Side-chain changes in a nanobody modelled against a biotin carboxyl carrier protein

The target is the biotin carboxyl carrier protein subunit of acetyl-CoA carboxylase from Acidobacteriota: MAVVRAEMAGKVLEVCVAEGDAVGEDQDLVIIESMKMQIPVGSPEEGTVKKVFVAPDQFLNEGDPIVELA

The starting binder is a 123-residue nanobody (VHH): QVQLVESGGGLVQAGGSLRLSCAASGRTSGILAMGWFRQAPGKERESVAAIRSSSHSAHYADSVKGRFTISRDNSKNTVYLQMNSLKPEDTAVYYCAAVVRVSEDSDPLEMYWGQGTQVTVSS

Predicted structure:
Amino acid sequence: MAVVRAEMAGKVLEVCVAEGDAVGEDQDLVIIESMKMQIPVGSPEEGTVKKVFVAPDQFLNEGDPIVELA
Amino acid sequence: QVQLVESGGGLVQAGGSLRLSCAASGRTSGILAMGWFRQAPGKERESVAAIRSSSHSAHYADSVKGRFTISRDNSKNTVYLQMNSLKPEDTAVYYCAAVVRVSEDSDPLEMYWGQGTQVTVSS
Repeated sequence: MAVVRAEMAGKVLEVCVAEGDAVGEDQDLVIIESMKMQIPVGSPEEGTVKKVFVAPDQFLNEGDPIVELA
Repeated sequence: QVQLVESGGGLVQAGGSLRLSCAASGRTSGILAMGWFRQAPGKERESVAAIRSSSHSAHYADSVKGRFTISRDNSKNTVYLQMNSLKPEDTAVYYCAAVVRVSEDSDPLEMYWGQGTQVTVSS
């Protein structure tokens, strides 16, 4: 079980996964906009998405949860 | 306090390829992501591709997916943009950019820009 957290402040542009999805290492979980750059947040490991904490247009601070993996 | 230097622009025929490079120097340890933007005459500057320092994940604008590839060298201070199957519509000034955490105490992020390199694609 792992919680993927934001490394930097930014706005969520796209949520790329849903609860129940299988993901691999580096697979996009969300795309954030930080300083107008569109930056992918990839999964640190393979797993199954247990929970998604974020929605499009949501502002994130560093450390905010994005996704929980099982 | 980060300097970005682009190279590799030029004139190329449609269907051709170019490889852009961007070398970062200065206080590079705070770089969280690097990427490329472009600006055609009379248009707003738009994002093209970005890559995080902490992963291999890359994101591309729809207009360049499948044709452009962003990568970085082993030091993570140089990023590249391989541009294949170039079209006249890709003609623009291409800018390297970096998103940087100025201080480890969660100070605001800053963005640094290169001076730009011209890419011209002739038909």

The site centres on the target's Ser34 to Pro40 stretch and its nearby Met8 loop. Target Met8, Met35, Met37, Ile39 and Pro40 offer nonpolar surface, while target Glu7, Asp26 and Glu62 add negative charge from loops. None of these binders has been made or assayed, so all structures and binding effects are predictions.

Numbering is sequential along each chain and follows no antibody scheme. Residues belong to the binder unless assigned to the target. Each variant derives from the reference, the best design so far, and is compared with it.

1. M34Q/G35N alters CDR1, where Met34 and Gly35 only graze target Met37. With these changes, the modelled complex seems far more loosely bound, and the starting design remains the reference. No reliable pose emerges. Asn35 may need room that glycine does not, but its effect cannot be separated from that of Gln34.

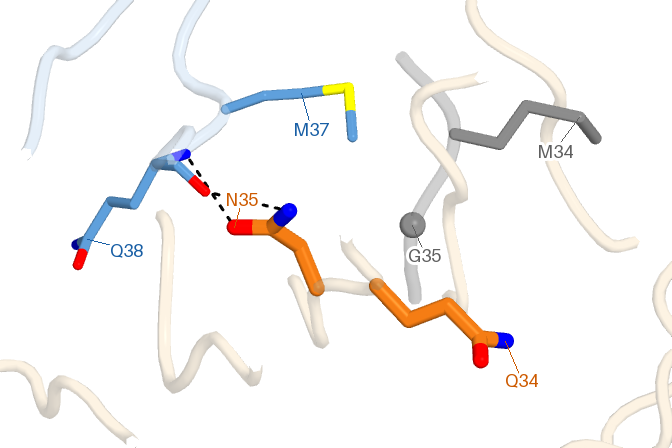
G35N and M34Q beside target Met37 and Gln38, with old side chains in gray, new ones in orange and target residues in blue. Only one of the repeated predictions is pictured each time, with dashes for its possible hydrogen bonds; a bond that most other predictions lack is treated as absent in the text.

2. S57L/V99I/D107P/L109I spans CDR2 and CDR3. Ser57 hydrogen-bonds to the target Asp26 backbone and meets target Pro40, Val99 lies against target Met35 and Met37, Leu109 against target Met8 and Met35, and Asp107 has no lasting contact. The variant looks like an improvement in predicted binding and becomes the reference. Ile99 additionally reaches target Met8 and Ser34, Leu57 keeps target Pro40 without the hydrogen bond, Ile109 keeps target Met35, and Pro107 brushes target Glu62. Arg52 loses its packing against target Glu7. Isoleucine's extra methyl group plausibly fills space among the methionines, though no change is isolated.

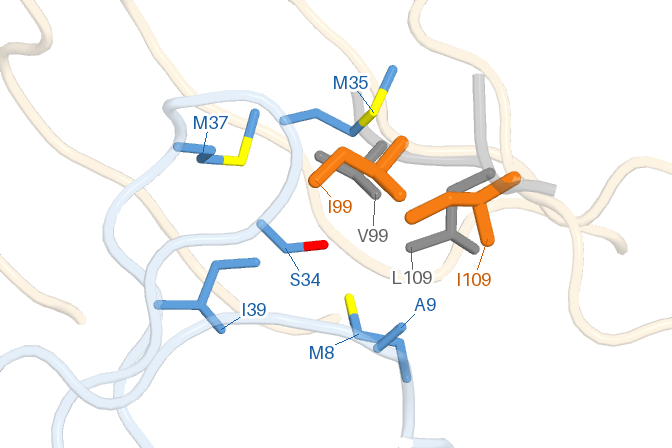
V99I and L109I with target Met8, Ser34, Met35 and Met37.

3. A98S/R101Y replaces Ala98, in marginal contact with target Met37, and Arg101, which hydrogen-bonds to the target Glu7 backbone and forms a salt bridge with target Glu62. Set against the reference, this CDR3 variant is the weaker predicted binder. Ser98 sits much as alanine does, whereas Tyr101 only skims target Glu62. Losing the charge pair and hydrogen bond is the likelier cause.

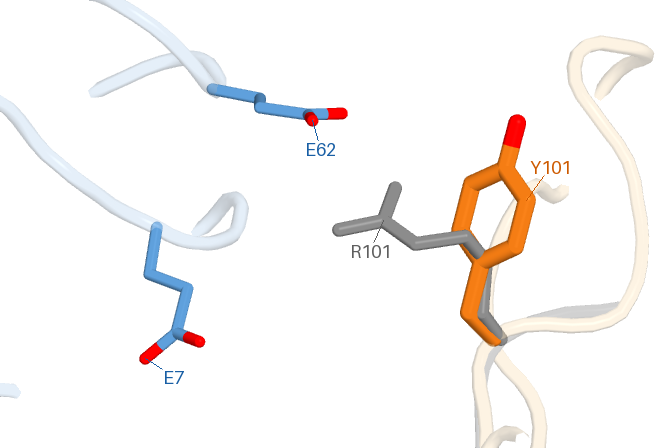
R101Y with target Glu7 and Glu62.

4. M34R/H56G changes two peripheral residues: Met34 lightly touches target Met37, and His56, in CDR2, lightly touches target Asp26. The pair is predicted to enhance affinity and is carried forward. Arg34 is no more engaged than methionine, and Gly56 makes no persistent contact, so the contacts do not explain the gain.

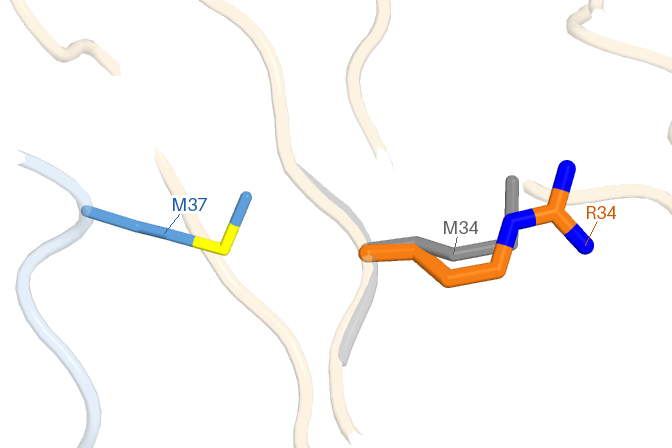
M34R beside target Met37.

5. L32S/R101K alters Leu32 of CDR1, which rests on target Glu7 and Met8, and Arg101, the partner of target Glu7 and Glu62. Bearing these substitutions, the binder is expected to bind much less strongly. Ser32 scarcely reaches target Met8, and Ile99 also loses that residue. Lys101 retains the salt bridge but not the backbone hydrogen bond. Preserving the charge is apparently insufficient when that bond and the nonpolar cover both go.

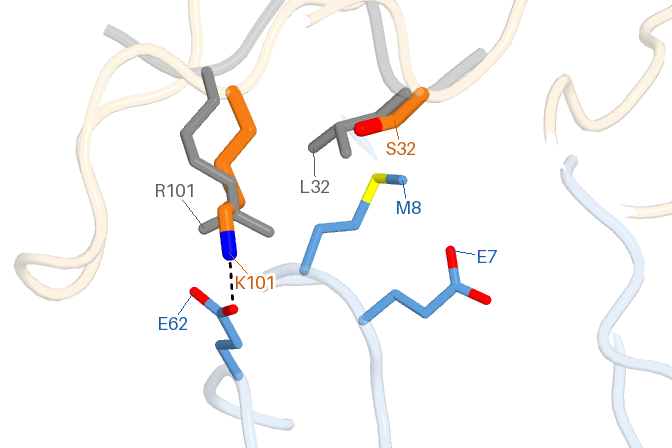
R101K and L32S with target Glu7, Met8 and Glu62.

6. A50W/A58Y puts aromatic rings into CDR2, where Ala50 sits against target Met37 and Ala58 grazes target Pro40. With both in place, the complex is predicted to be far more loosely bound. Its arrangement is uncertain. Tryptophan may be too large for the space beside target Met37, although Tyr58 could contribute.

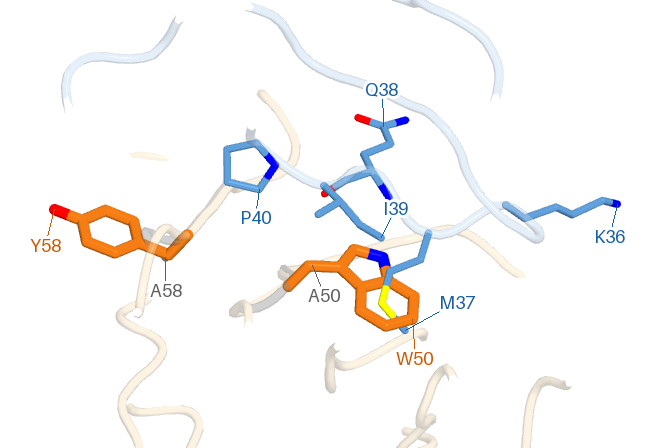
A50W and A58Y, overlaid on the reference pose, with target Lys36 through Pro40.

7. R52L/R101A removes two arginines. Arg52, in CDR2, forms a salt bridge with target Glu7, lies along target Ile39 and Val41, and hydrogen-bonds to the target Pro40 backbone; Arg101 engages target Glu7 and Glu62. Computationally, the variant looks like a large step backward. It cannot be placed reliably on the target. Neither replacement can pair with an acidic side chain, a plausible cost, but the two positions need not matter equally.

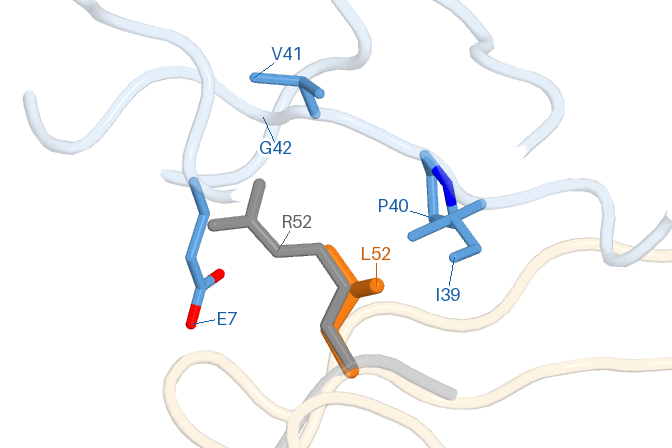
R52L, overlaid on the reference pose, with target Glu7, Ile39, Pro40 and Val41.

8. L32T/S106V replaces Leu32, which covers target Glu7 and Met8, and Ser106 of CDR3, which just reaches target Glu62. Built from the reference, it is by far the weaker binder in the model. Thr32 only brushes target Met8, Ile99 loses its contact there, and Val106 has no steady partner. The resemblance to variant 5 suggests that a short polar residue at position 32 undermines packing around target Met8.

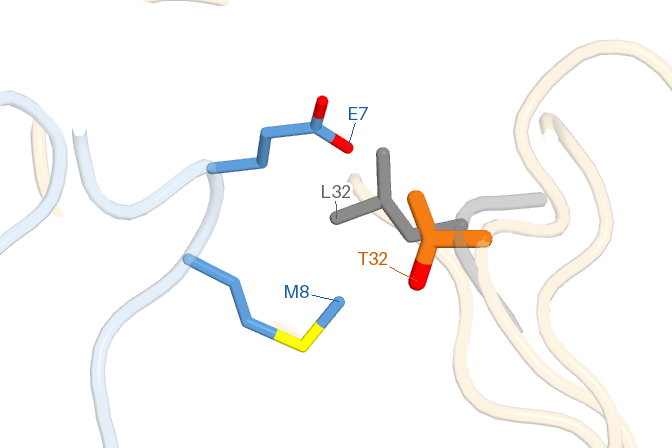
L32T with target Glu7 and Met8.

9. G30S/R52M/L57S/I99V combines two new changes with two reversions. Gly30 of CDR1 has no regular contact, Arg52 engages target Glu7 and Ile39 to Val41, Leu57 meets target Asp26 and Pro40, and Ile99 contacts target Met8, Ser34, Met35 and Met37. The combination seems to diminish predicted affinity sharply. Ser30 stays unengaged, Met52 lies against target Glu7, Met8 and Ile39, and Ser57 regains its hydrogen bond. Val99 keeps only target Met37, and Leu32 loses target Glu7. Thinner packing at position 99 may contribute, but four simultaneous changes prevent attribution.

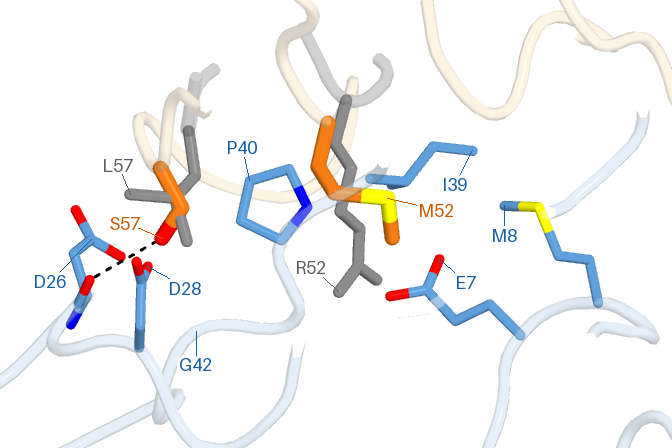
R52M and L57S with target Glu7, Met8, Asp26, Ile39 and Pro40.

10. H59Q/S106Y changes His59 of CDR2, which lies against target Ile31, Gln38 and Pro40 and hydrogen-bonds to that glutamine, and Ser106, at the fringe of target Glu62. So substituted, the binder is predicted to bind far less strongly. No dependable pose results. Glutamine can form hydrogen bonds but may not reproduce the fit of a flat ring; the bulk of Tyr106 is another possible cause.

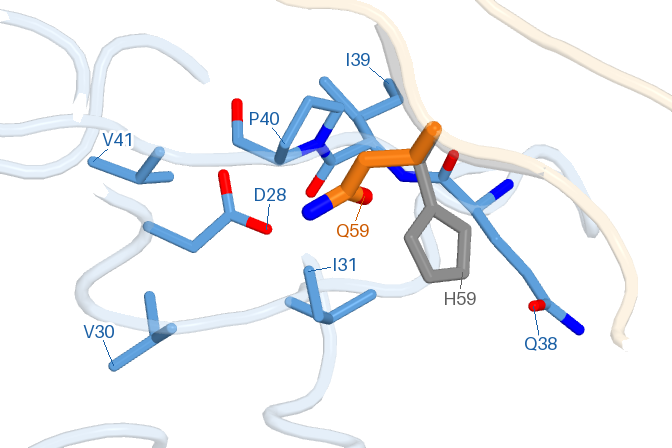
H59Q, overlaid on the reference pose, with target Ile31, Gln38 and Pro40.

11. A50P/I99L alters two neighbours of target Met37, of which Ile99 also meets target Met8, Ser34 and Met35. With these changes, the computed complex seems much more loosely bound. The pose is too uncertain to assign contacts. Proline may distort the backbone at the start of CDR2, and leucine branches differently from isoleucine, so either could spoil the fit.

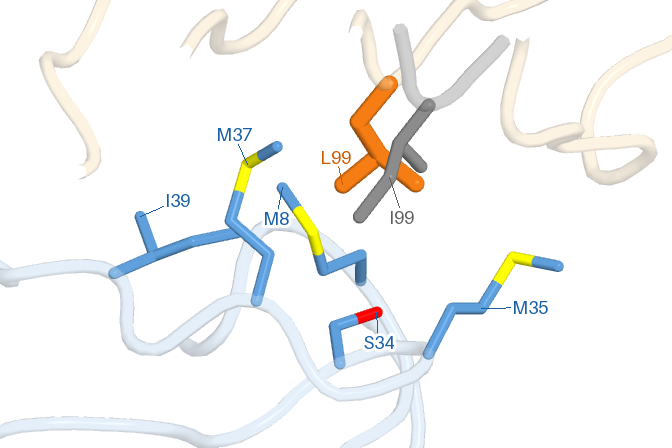
I99L with target Met8, Ser34, Met35 and Met37.

12. R52M/P108E changes Pro108, a CDR3 residue without steady contact, and Arg52, which pairs with target Glu7, bonds to the target Pro40 backbone and lies along target Ile39 and Val41. In the model this looks like an improvement, and it becomes the reference. Met52 rests on target Glu7, Met8 and Ile39, Leu32 loses target Glu7, and Glu108 stays free. Flexible nonpolar packing may compensate for arginine's polar bonds. Because R52M also occurs in variant 9, its value may depend on the accompanying residues.

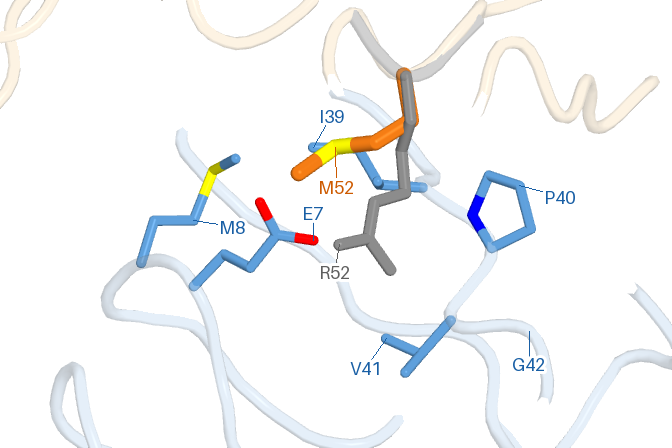
R52M with target Glu7, Met8, Ile39 and Pro40.

13. L57F/R101N replaces Leu57, against target Asp26 and Pro40, and Arg101, bonded to target Glu7 and Glu62. Relative to the reference, the variant is a much weaker predicted binder. Phe57 keeps leucine's contacts and adds target Gly42, but Asn101 has no lasting partner and Ala33 loses its packing against target Ile39. Asparagine, short and neutral, probably cannot do arginine's job.

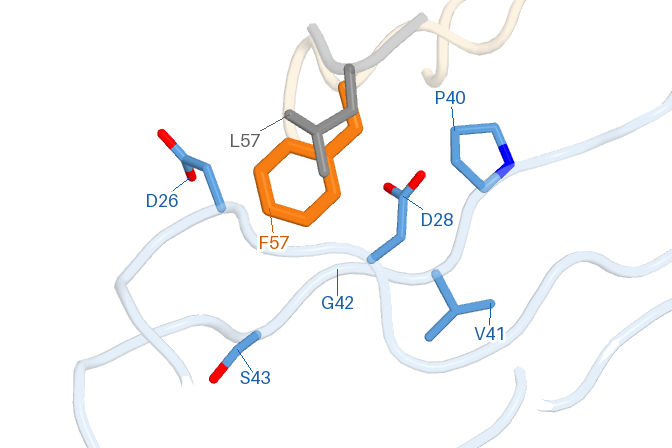
L57F with target Asp26, Pro40 and Gly42.

14. I99E/R101Y introduces an acid where Ile99 meets target Ser34 and the methionines, and a ring where Arg101 engages target Glu7 and Glu62. The changes are computed to diminish affinity greatly. The binder adopts a different pose, with Glu99 touching and hydrogen-bonding to target Ser34 and Met35, the latter through its backbone, and Tyr101 disengaged. The new bonds apparently cannot repay the lost nonpolar packing and salt bridge.

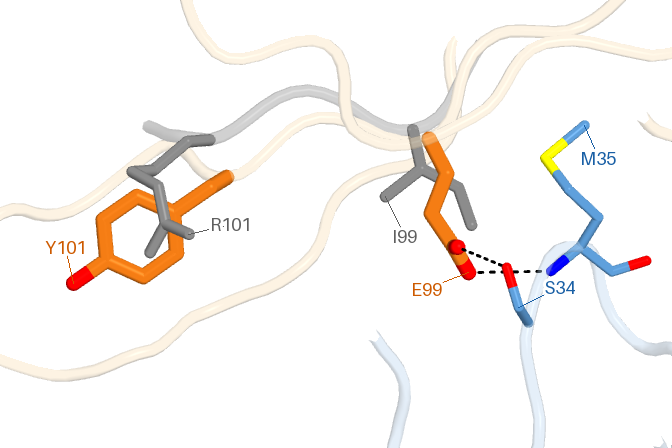
I99E and R101Y with target Ser34 and Met35, the reference binder overlaid on the variant's pose.

15. H59W/M111Y enlarges His59, which contacts target Ile31, Gln38 and Pro40, and Met111 of CDR3, which lies on target Met35 and Met37. Bearing both substitutions, the binder is expected to hold the target far less strongly. No trustworthy pose is found. Both positions are already in close contact and may lack room for larger, rigid rings.

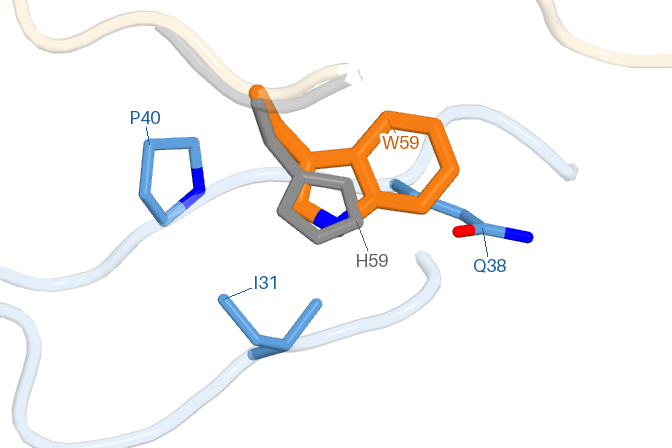
H59W, overlaid on the reference pose, with target Ile31, Gln38 and Pro40.

16. R34L/I99P changes Arg34, which skims target Met37, and Ile99, set among target Met8, Ser34, Met35 and Met37. With this pair, the modelled complex seems far more loosely bound. Leu34 remains marginal and Pro99 keeps only target Met37. Ala33, Met52 and Pro107 lose target Ile39, Met8 and Glu62, respectively. Such scattered losses suggest that proline may reshape CDR3 as well as covering less surface.

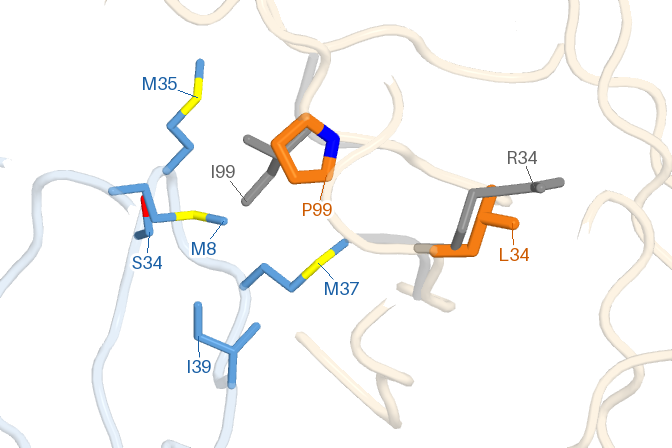
I99P and R34L with target Met8, Ser34, Met35, Met37 and Ile39.

17. A58T/E104D alters Ala58, in glancing contact with target Pro40, and Glu104, a CDR3 residue with no regular partner. The variant looks like a step forward in predicted binding and is adopted as the reference. Neither new residue engages the target more than its predecessor. Met52 exchanges target Glu7 for target Pro40, and Ala33 loses target Ile39. A small repositioning is possible, but the contacts give no clear explanation.

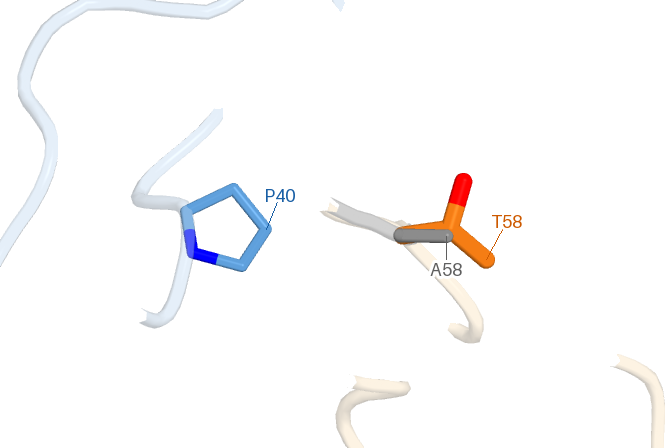
A58T beside target Pro40.

18. R34M/I99V restores two starting residues, replacing Arg34, at the edge of target Met37, and Ile99, against target Met8, Ser34, Met35 and Met37. Compared with the reference, this is the weaker binder by prediction. Met34 stays peripheral, while Val99 loses target Met8 and Ser34, and Ile109 also loses target Met8. Met52 shifts from target Pro40 back to target Glu7, and Ala33 regains target Ile39. Reduced cover of target Met8 is a likely cost, consistent with variant 2.

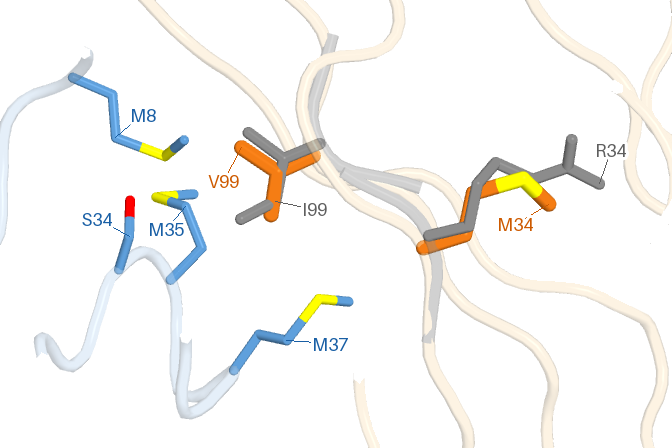
I99V and R34M with target Met8, Ser34, Met35 and Met37.

19. A50G/I109N trims Ala50, which abuts target Met37, and puts an amide in place of Ile109, which rests on target Met8 and Met35. The pair seems to diminish computed affinity. Gly50 merely brushes target Gln38, and Asn109 hardly reaches the methionines. Pro107 loses target Glu62, while Met52 and Ala33 shift as in variant 18. Both changes withdraw nonpolar surface from the target's methionines, which probably accounts for the decline.

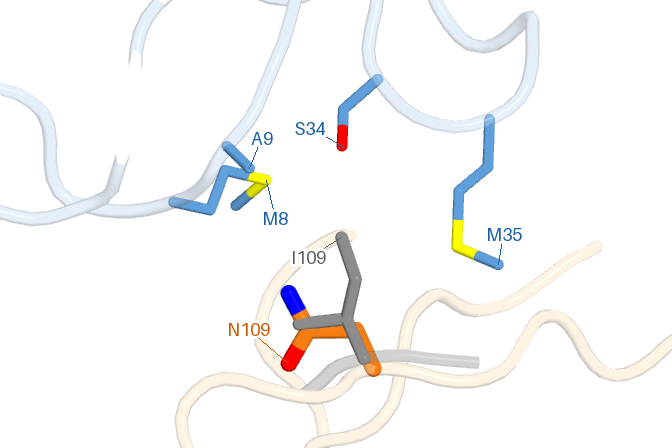
I109N with target Met8, Ala9, Ser34 and Met35.

The best design overall is variant 17: QVQLVESGGGLVQAGGSLRLSCAASGRTSGILARGWFRQAPGKERESVAAIMSSSGLTHYADSVKGRFTISRDNSKNTVYLQMNSLKPEDTAVYYCAAIVRVSDDSPEIEMYWGQGTQVTVSS

It carries M34R/R52M/H56G/S57L/A58T/V99I/E104D/D107P/P108E/L109I. It is predicted to bind far better than the starting nanobody, and its interface is modelled with confidence.

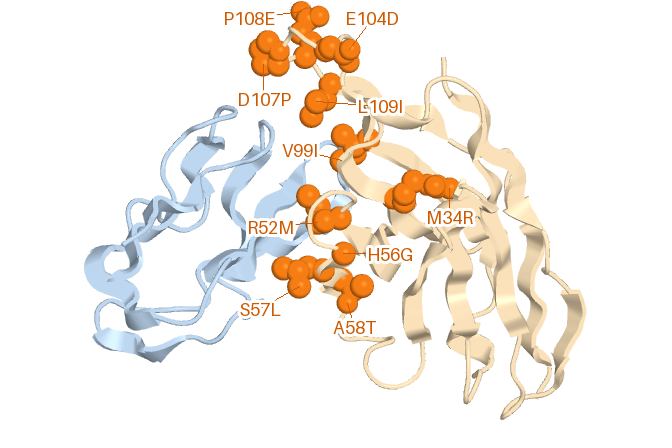
The whole final complex, with the target in pale blue, the binder in pale orange and side chains that differ from the start as orange spheres.

The predictions favor a closely fitted nonpolar surface over target Met8, Met35 and Met37. Ile99 sits at its centre, and variants with valine, leucine, proline or glutamate there all fare worse, although always alongside other changes. Around it, Leu32 and Ile109 cover target Met8, Ile109 and Met111 cover target Met35, and Phe37, Met111 and the small Ala50 meet target Met37. Met52 and Leu57 extend the packing toward target Ile39, Pro40 and Gly42, so position 52 need not be charged.

The favored polar contacts are Arg101 with target Glu62 and His59 with target Gln38, accompanied by hydrogen bonds from the unvaried Ser47 and Ser54 to target Gln38 and Glu7, respectively. Positions 34, 56, 58, 104 and 108 accept certain changes while making little direct contact. The predictions argue against short polar residues at 32 or 109, against tryptophan, proline or glycine at 50, against large rings at 59 and 111 together, and against giving up His59, Ile99 or Arg101.